# Antibody substitutions against a ZapA family protein

The target was a cell division ZapA family protein from Pseudomonadota.

Target sequence: MANVTLTIGTRPFTVACRDGEEARLQQLGRMLDERWPGALRAAGNVPGERAMLFVALMLADALDEIQHRPPEGAAVSEPALARIADRLEALANALERDPVAG

Starting antibody Fv, numbered sequentially along each chain: VH: EVQLVESGGGLVQPGGSLKLSCAASSYNFGNAAINWVRQAPGKGLEWVARINTKAKNYDTYYADSVKDRFTISRDDSKNTAYLQMNNLKTEDTAVYYCARERTFIFDYVDYWGQGTLVTVSS VL: QTVVTQEPSLTVSPGGTVTLTCGSSTGADLSGYDVNWVQQKPGQAPRGLIGSTFLRISGTPARFSGSLLGGKAALTLSGVQPEDEAEYYCLLLGSSYAVFGGGTKLTVL

Folding the sequences together gives this model.
Amino acid sequence: MANVTLTIGTRPFTVACRDGEEARLQQLGRMLDERWPGALRAAGNVPGERAMLFVALMLADALDEIQHRPPEGAAVSEPALARIADRLEALANALERDPVAG
Amino acid sequence: EVQLVESGGGLVQPGGSLKLSCAASSYNFGNAAINWVRQAPGKGLEWVARINTKAKNYDTYYADSVKDRFTISRDDSKNTAYLQMNNLKTEDTAVYYCARERTFIFDYVDYWGQGTLVTVSS
Amino acid sequence: QTVVTQEPSLTVSPGGTVTLTCGSSTGADLSGYDVNWVQQKPGQAPRGLIGSTFLRISGTPARFSGSLLGGKAALTLSGVQPEDEAEYYCLLLGSSYAVFGGGTKLTVL
């Protein structure tokens, strides 16, 4: 078990992860961070749960579109999206501080 | 990925009319705004018109250069947008592109068609 | 009417870093605008790269990043590749309008 700090905007988030997954979590954190300035603006420039909800909605909208079309050989392929979805689930579980019993 | 295909371009005399189509390969065509953008030979990109989604009452907007001559429309049941061009002038000669604009939470243009050529000349 | 200003041309060596800027002719701060970056290679249709000032559109290589720089929008290419030689347009999206900049011709030498 390792801890990774993700910086979204100026705010740090410490997330527990399996050993060896630190770099992948950092990569996913950068994807969230790219969406943060727009999400913050949509939330009236108030950082918090509402701004993070807008980040999640942007990702869900992108995922929904990809799931409703044939895969391409580009970055928008079904295997790439599955990896993104898996990473988002792992992040959500880590942010909830999963109990040891799970 | 979303594919956009423009059609309806061709040669027309000044004062004539053409109707362009933009067909999309997307189940969610109705959730996005559609823009027309043109590029005169050897020149940069120029925005022409936008039509919004049903949720935004299909509101339309036009560049001053085409206002009152061009009409943008859409038929969501056919995944198609249209540009009716009337009273064409030689300065309207260009490649016409359609471009998809996401309007959910954020506004940004993501996908472009390959363009259709309109030539207005005597 | 707002005029959007871009560098007419820039040159960068392969592997180098270059930053393109997009500003208002009136000096207006673009931090409140939705800025898009669009790539067009010779003889090809435009391709969206960056939306909402910061967001890499699906398929945009990681070497491209969008940012704000002193009230201007900026597109930074880090580790430039020869295939990045193209014209780059910024696009300001408003509720009732859209405005392209004049474009920057990027030469990779």

All structures and outcomes here came from a predictive model, and none was confirmed by experiment.

## Step 1: H:R100->H + H:I105->Y

The heavy-chain pair H:R100->H + H:I105->Y ranked lower than the starting design, which remained the template, the best design so far. In CDR-H3, H:R100 had formed a salt bridge with target E65, while H:I105 had rested against F54 and L57 (target residues carry no prefix). Histidine is shorter than arginine and mostly neutral, and tyrosine may have crowded the hydrophobic patch. The variant could not be placed reliably, so both explanations are inferences.

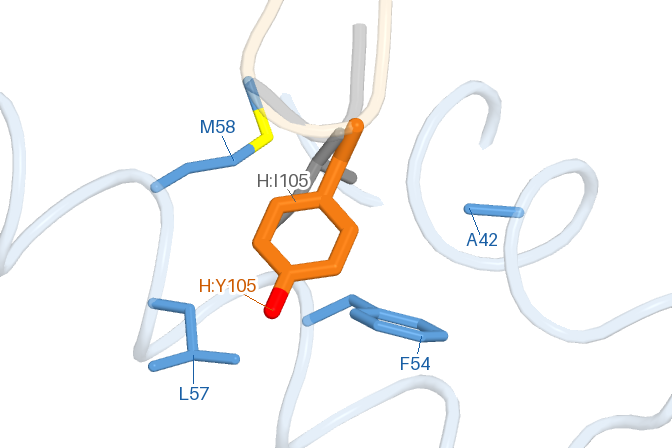
H:I105->Y laid onto the template's pose, with the old side chain gray, the new one orange, and target A42, F54, L57 and M58 blue. Only one of the repeated predictions is pictured each time, with dashes for its possible hydrogen bonds; only those that persist from model to model count as bonds in the text.

## Step 2: H:F104->N + H:I105->S

Combining H:F104->N + H:I105->S was predicted to diminish binding. These CDR-H3 neighbors had together covered target F54, L57 and D61. Smaller, polar side chains would probably bury less of that helix, although the variant had no dependable pose to confirm it.

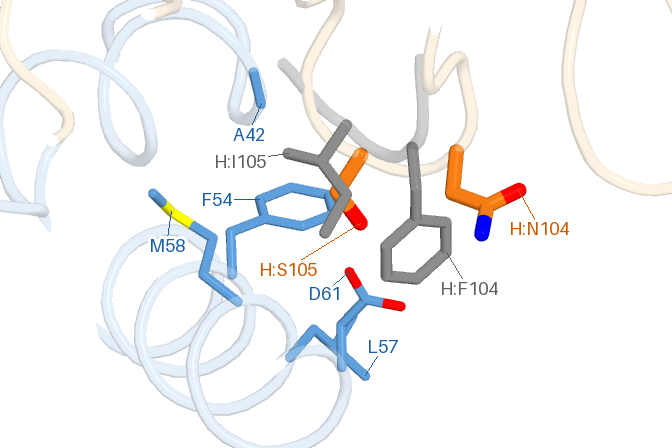
H:F104->N + H:I105->S beside target A42, F54, L57, M58 and D61.

## Step 3: H:Y27->F + L:F54->D

The calculation disfavored H:Y27->F + L:F54->D. In CDR-H1, H:Y27 had hydrogen bonded to target D64 and leaned on H68, while L:F54, in the light chain's CDR-L2, had lain against P37. The pair removed a hydroxyl at one site and replaced a ring suited to proline with a charge at the other. The resulting complex was uncertain, and either change could have been responsible.

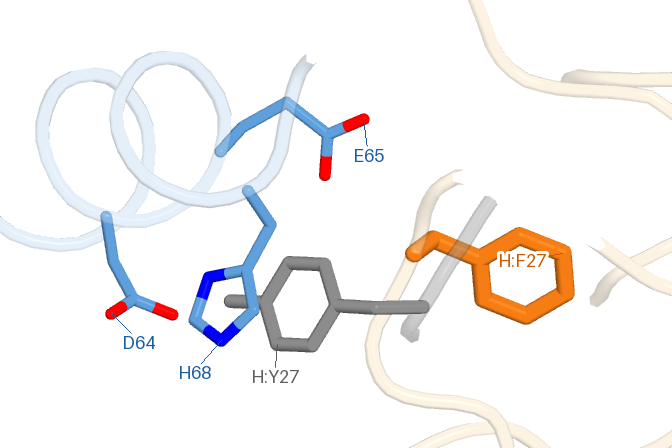
H:Y27->F near target D64, E65 and H68.

## Step 4: L:D34->P + L:L55->F

With L:D34->P + L:L55->F, the ranking was essentially unchanged, and the template was kept. In CDR-L1, proline gave up the aspartate's salt bridge and only grazed target R41. In CDR-L2, phenylalanine met R35 as leucine had, and elsewhere H:Y108 gained contact with M58. Either the salt bridge mattered little or new packing offset its loss.

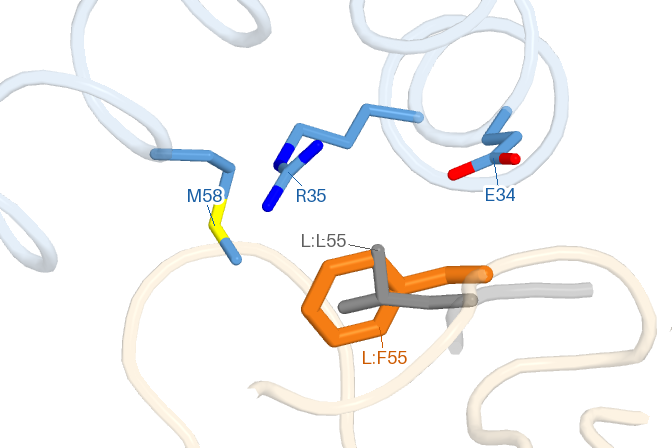
L:L55->F with target E34, R35 and M58.

## Step 5: H:I105->L + L:S52->D

The pair H:I105->L + L:S52->D was computed to be favorable and became part of the template. H:L105 kept the contact with target F54 but no longer lay against L57. In CDR-L2, L:D52 replaced serine's hydrogen bond to R41 with a salt bridge, while L:D34 lost its own bridge to that arginine. Target R30 also gained packing from L:R56 and a backbone hydrogen bond from L:F64. An acid may have been better placed at L:52 than at L:34, but its effect could not be separated from the leucine's.

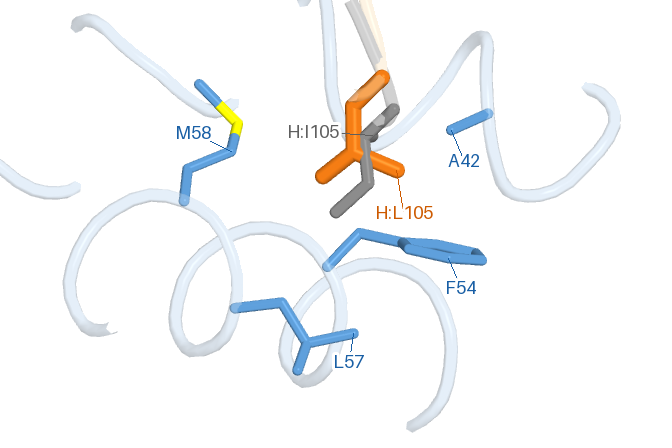
H:I105->L among target A42, F54, L57 and M58.

## Step 6: H:Y27->F + H:L105->P

Against the new template, H:Y27->F + H:L105->P ranked far lower. H:Y27 had been nestled against target D64, E65 and H68, hydrogen bonding to D64 and the E65 backbone, and H:L105 had touched F54. Phenylalanine cannot make side-chain hydrogen bonds, and proline may have distorted CDR-H3 by restricting its backbone. No trustworthy arrangement emerged for the variant.

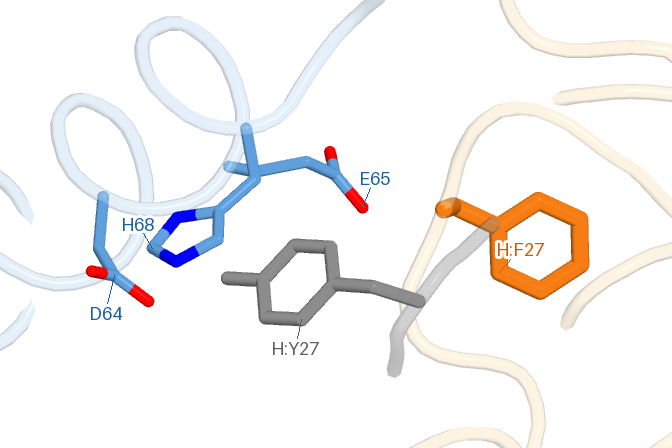
H:Y27->F overlaid on the template's pose, with target D64, E65 and H68.

## Step 7: H:R100->K + H:F106->W

The CDR-H3 variant H:R100->K + H:F106->W was inferior by the score. Lysine kept the positive charge but scarcely reached target E65, losing the salt bridge. Tryptophan retained phenylalanine's contacts with G38 and M58 and spread onto A39, A42 and F54. Meanwhile, H:Y27 lost its packing with E65, H:N28 its hydrogen bond to E65, and L:R56 its packing with R30. The broader hydrophobic footprint apparently did not make up for these losses.

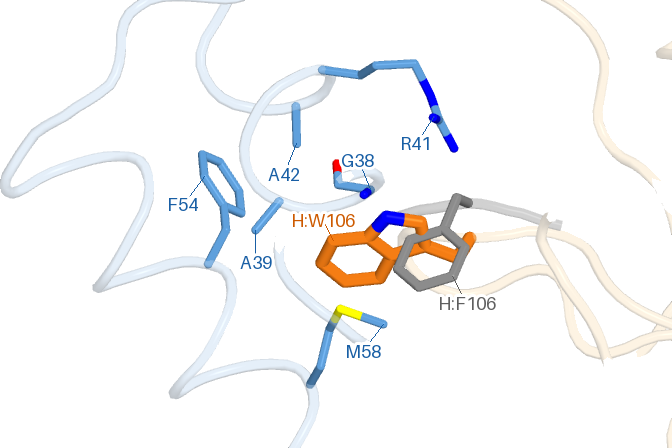
H:F106->W with target G38, A39, R41, A42, F54 and M58.

## Step 8: L:L55->Q

On its own, L:L55->Q was computed to be unfavorable. Glutamine lay against target R35 as leucine had, but the antibody shifted. H:F106 reached A42, and L:S31 and L:Y33 gained backbone hydrogen bonds to R41. However, H:Y27 lost its bond to D64 and its packing with E65, and H:N28 lost its bond to E65. The cost therefore seemed to arise in CDR-H1, away from the substitution.

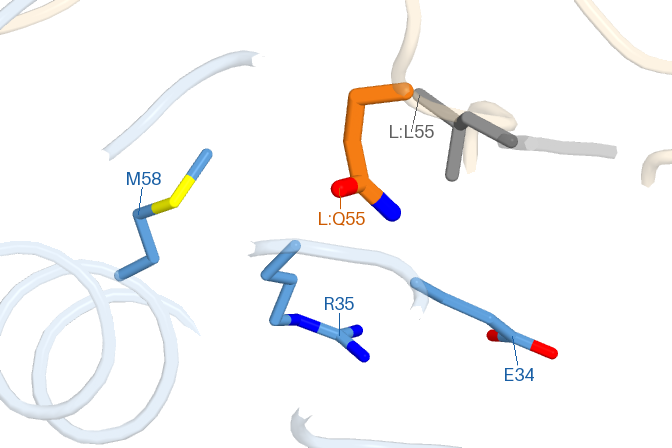
L:L55->Q beside target E34, R35 and M58.

## Step 9: H:N28->Y + L:L55->K

Together, H:N28->Y + L:L55->K were predicted to diminish binding sharply. H:N28 in CDR-H1 had hydrogen bonded to target E65, and L:L55 had rested on R35. Tyrosine may have been too large to preserve that bond, and lysine would have brought a positive charge near an arginine. The modelled complex was too uncertain to check either idea.

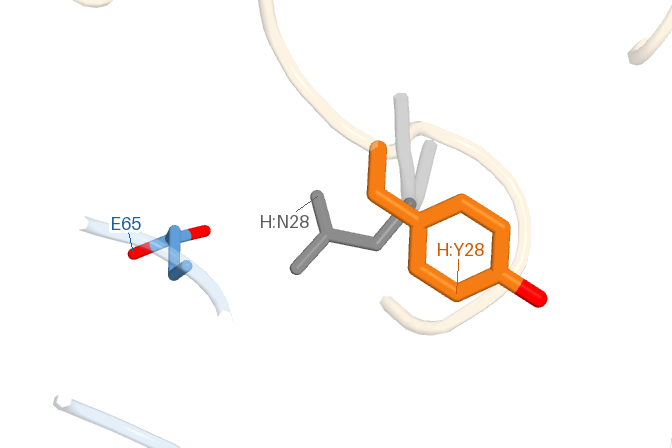
H:N28->Y placed on the template's pose, next to target E65.

## Step 10: H:N28->H + L:F54->W

The calculation strongly disfavored H:N28->H + L:F54->W. Both substitutions enlarged a contacting side chain: the asparagine bonded to target E65 and the phenylalanine lying on P37. Histidine can hydrogen bond and tryptophan is aromatic, so shape may have been the problem, but the variant's own contacts could not be established.

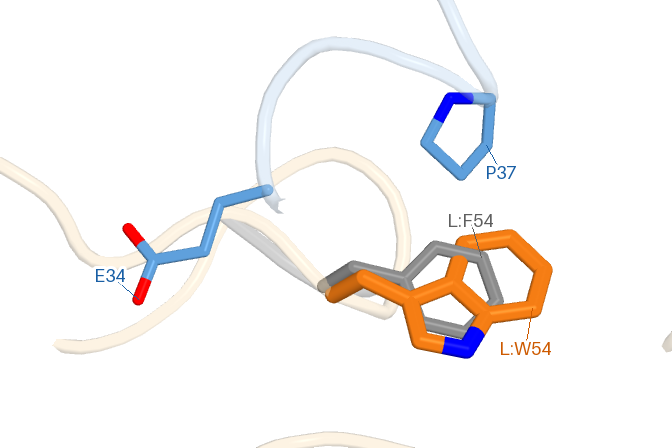
L:F54->W superimposed on the template's pose, with target E34 and P37.

## Step 11: H:F106->N

The single substitution H:F106->N was predicted to boost binding greatly and was carried forward. Phenylalanine at this CDR-H3 position had touched target G38 and M58, whereas asparagine touched only M58. The pose shifted, and L:R56 gained a backbone hydrogen bond to E34.

Removing a bulky ring may have let the antibody settle better against the helices. That reading would also fit the lower rank of the tryptophan variant in step 7, although the contacts alone did not explain so large a gain.

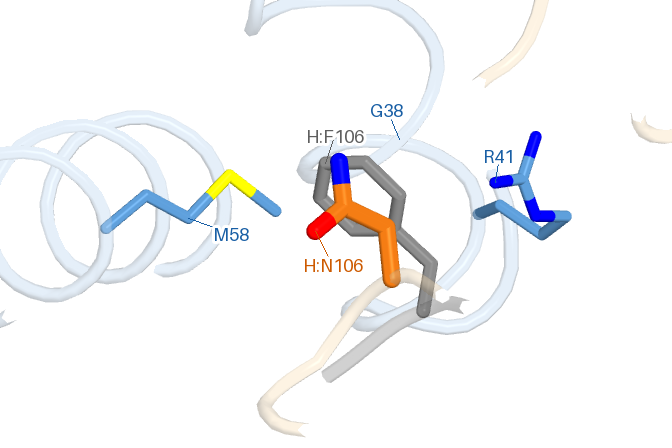
H:F106->N near target G38, R41 and M58.

## Step 12: L:L55->N + L:R56->Y

The CDR-L2 pair L:L55->N + L:R56->Y was far inferior by the score. L:L55 had contacted target R35. L:R56 had packed against R30, despite their like charges, and held E34 through packing, a salt bridge and a backbone hydrogen bond. Tyrosine could not supply that salt bridge, a plausible cause of the drop. With no credible pose for the variant, the asparagine remained a suspect too.

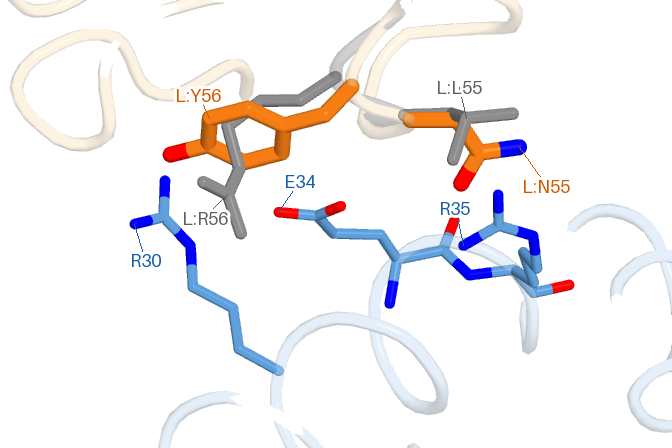
L:L55->N + L:R56->Y laid onto the template's pose, with target R30, E34 and R35.

## Step 13: H:Y27->N

H:Y27->N ranked lower than the template. Tyrosine had hydrogen bonded to target D64 while lying against E65 and H68. Asparagine merely brushed H68, and the antibody moved. Although polar, it was probably too short to take over the tyrosine's role.

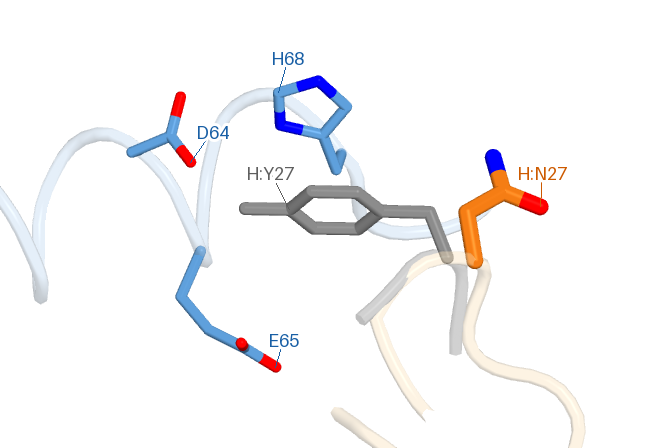
H:Y27->N with target D64, E65 and H68.

## Step 14: H:R102->N + L:L55->Q

The calculation favored H:R102->N + L:L55->Q, and both entered the template. In CDR-H3, H:R102 had formed salt bridges with target D61 and E65, whereas asparagine only skimmed D61. L:Q55 kept leucine's contact with R35 and added E34, and the framework residue H:E1 reached R69.

The same glutamine had been unfavorable in step 8, so its effect may have depended on H:N102 or H:N106, or H:N102 may have outweighed it. Burying charges carries a cost in lost hydration that salt bridges do not always repay, but the contacts did not settle the cause.

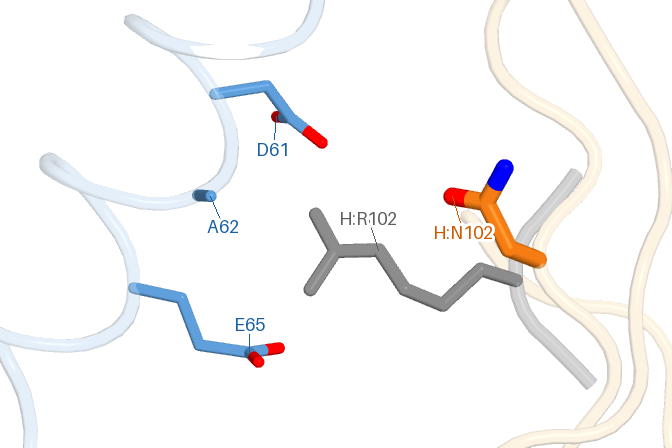
H:R102->N beside target D61, A62 and E65.

## Step 15: H:Y27->F

Made alone, H:Y27->F was computed to be unfavorable. Tyrosine's hydrogen bond to target D64 and its packing with E65 and H68 gave way to a glancing contact with E65. The pose shifted, and H:N28 lost its bond to E65, H:N106 its contact with M58, and H:E1 its contact with R69. Since only a hydroxyl had been removed, that group probably helped position the whole antibody.

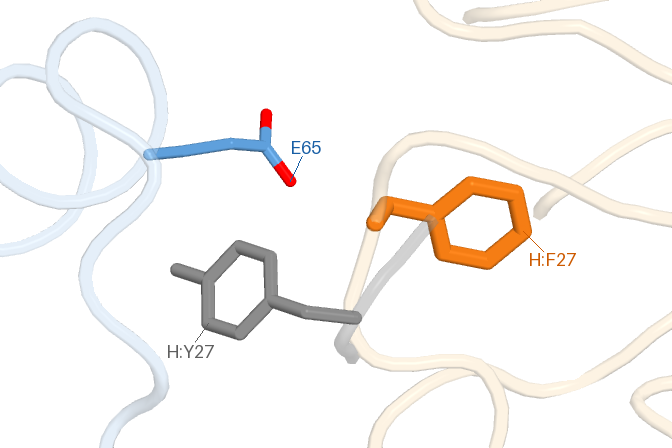
H:Y27->F near target E65, with the previous binder laid onto the new pose.

## What this target wants from a binder

The best design came from step 14 and ranked far higher than the start. It carried H:R102->N + H:I105->L + H:F106->N + L:S52->D + L:L55->Q, and its interface was predicted with confidence.

Final sequence: VH: EVQLVESGGGLVQPGGSLKLSCAASSYNFGNAAINWVRQAPGKGLEWVARINTKAKNYDTYYADSVKDRFTISRDDSKNTAYLQMNNLKTEDTAVYYCARENTFLNDYVDYWGQGTLVTVSS VL: QTVVTQEPSLTVSPGGTVTLTCGSSTGADLSGYDVNWVQQKPGQAPRGLIGDTFQRISGTPARFSGSLLGGKAALTLSGVQPEDEAEYYCLLLGSSYAVFGGGTKLTVL

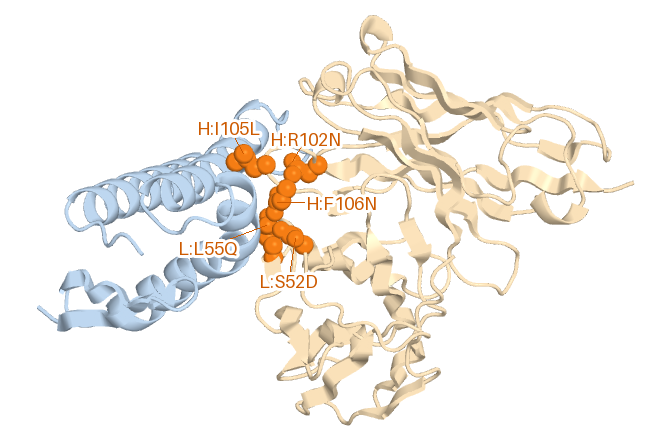
The final complex, with the target pale blue, the binder pale orange, and side chains that differ from the start as orange spheres.

Around the target's acidic D64 and E65, the predictions favored tyrosine at H:27, which offered both reach and a hydroxyl. H:N28 supplied a hydrogen bond and H:R100 a salt bridge there, though these were only ever replaced alongside other residues. Extra positive charge was not required, since the best design had asparagine at H:102.

Over target F54, L57 and M58, the favored arrangement was hydrophobic H:F104 and H:L105 followed by a small, polar H:N106. Choosing asparagine over phenylalanine there was the only gain traced to a single substitution.

On the light chain, the best design offered an acid at L:52 for R41, a phenyl ring at L:54 for P37, and arginine at L:56 for E34. Leucine or glutamine at L:55 covered R35, with glutamine ranking well only alongside the heavy-chain asparagines at H:102 and H:106.

The predictions argued most directly against trimming H:Y27 or keeping a bulky ring at H:106. Paired substitutions also cautioned against larger residues at H:28, lysine or histidine at H:100, polar residues at H:104 and H:105, proline at H:105, and replacing L:F54 or L:R56.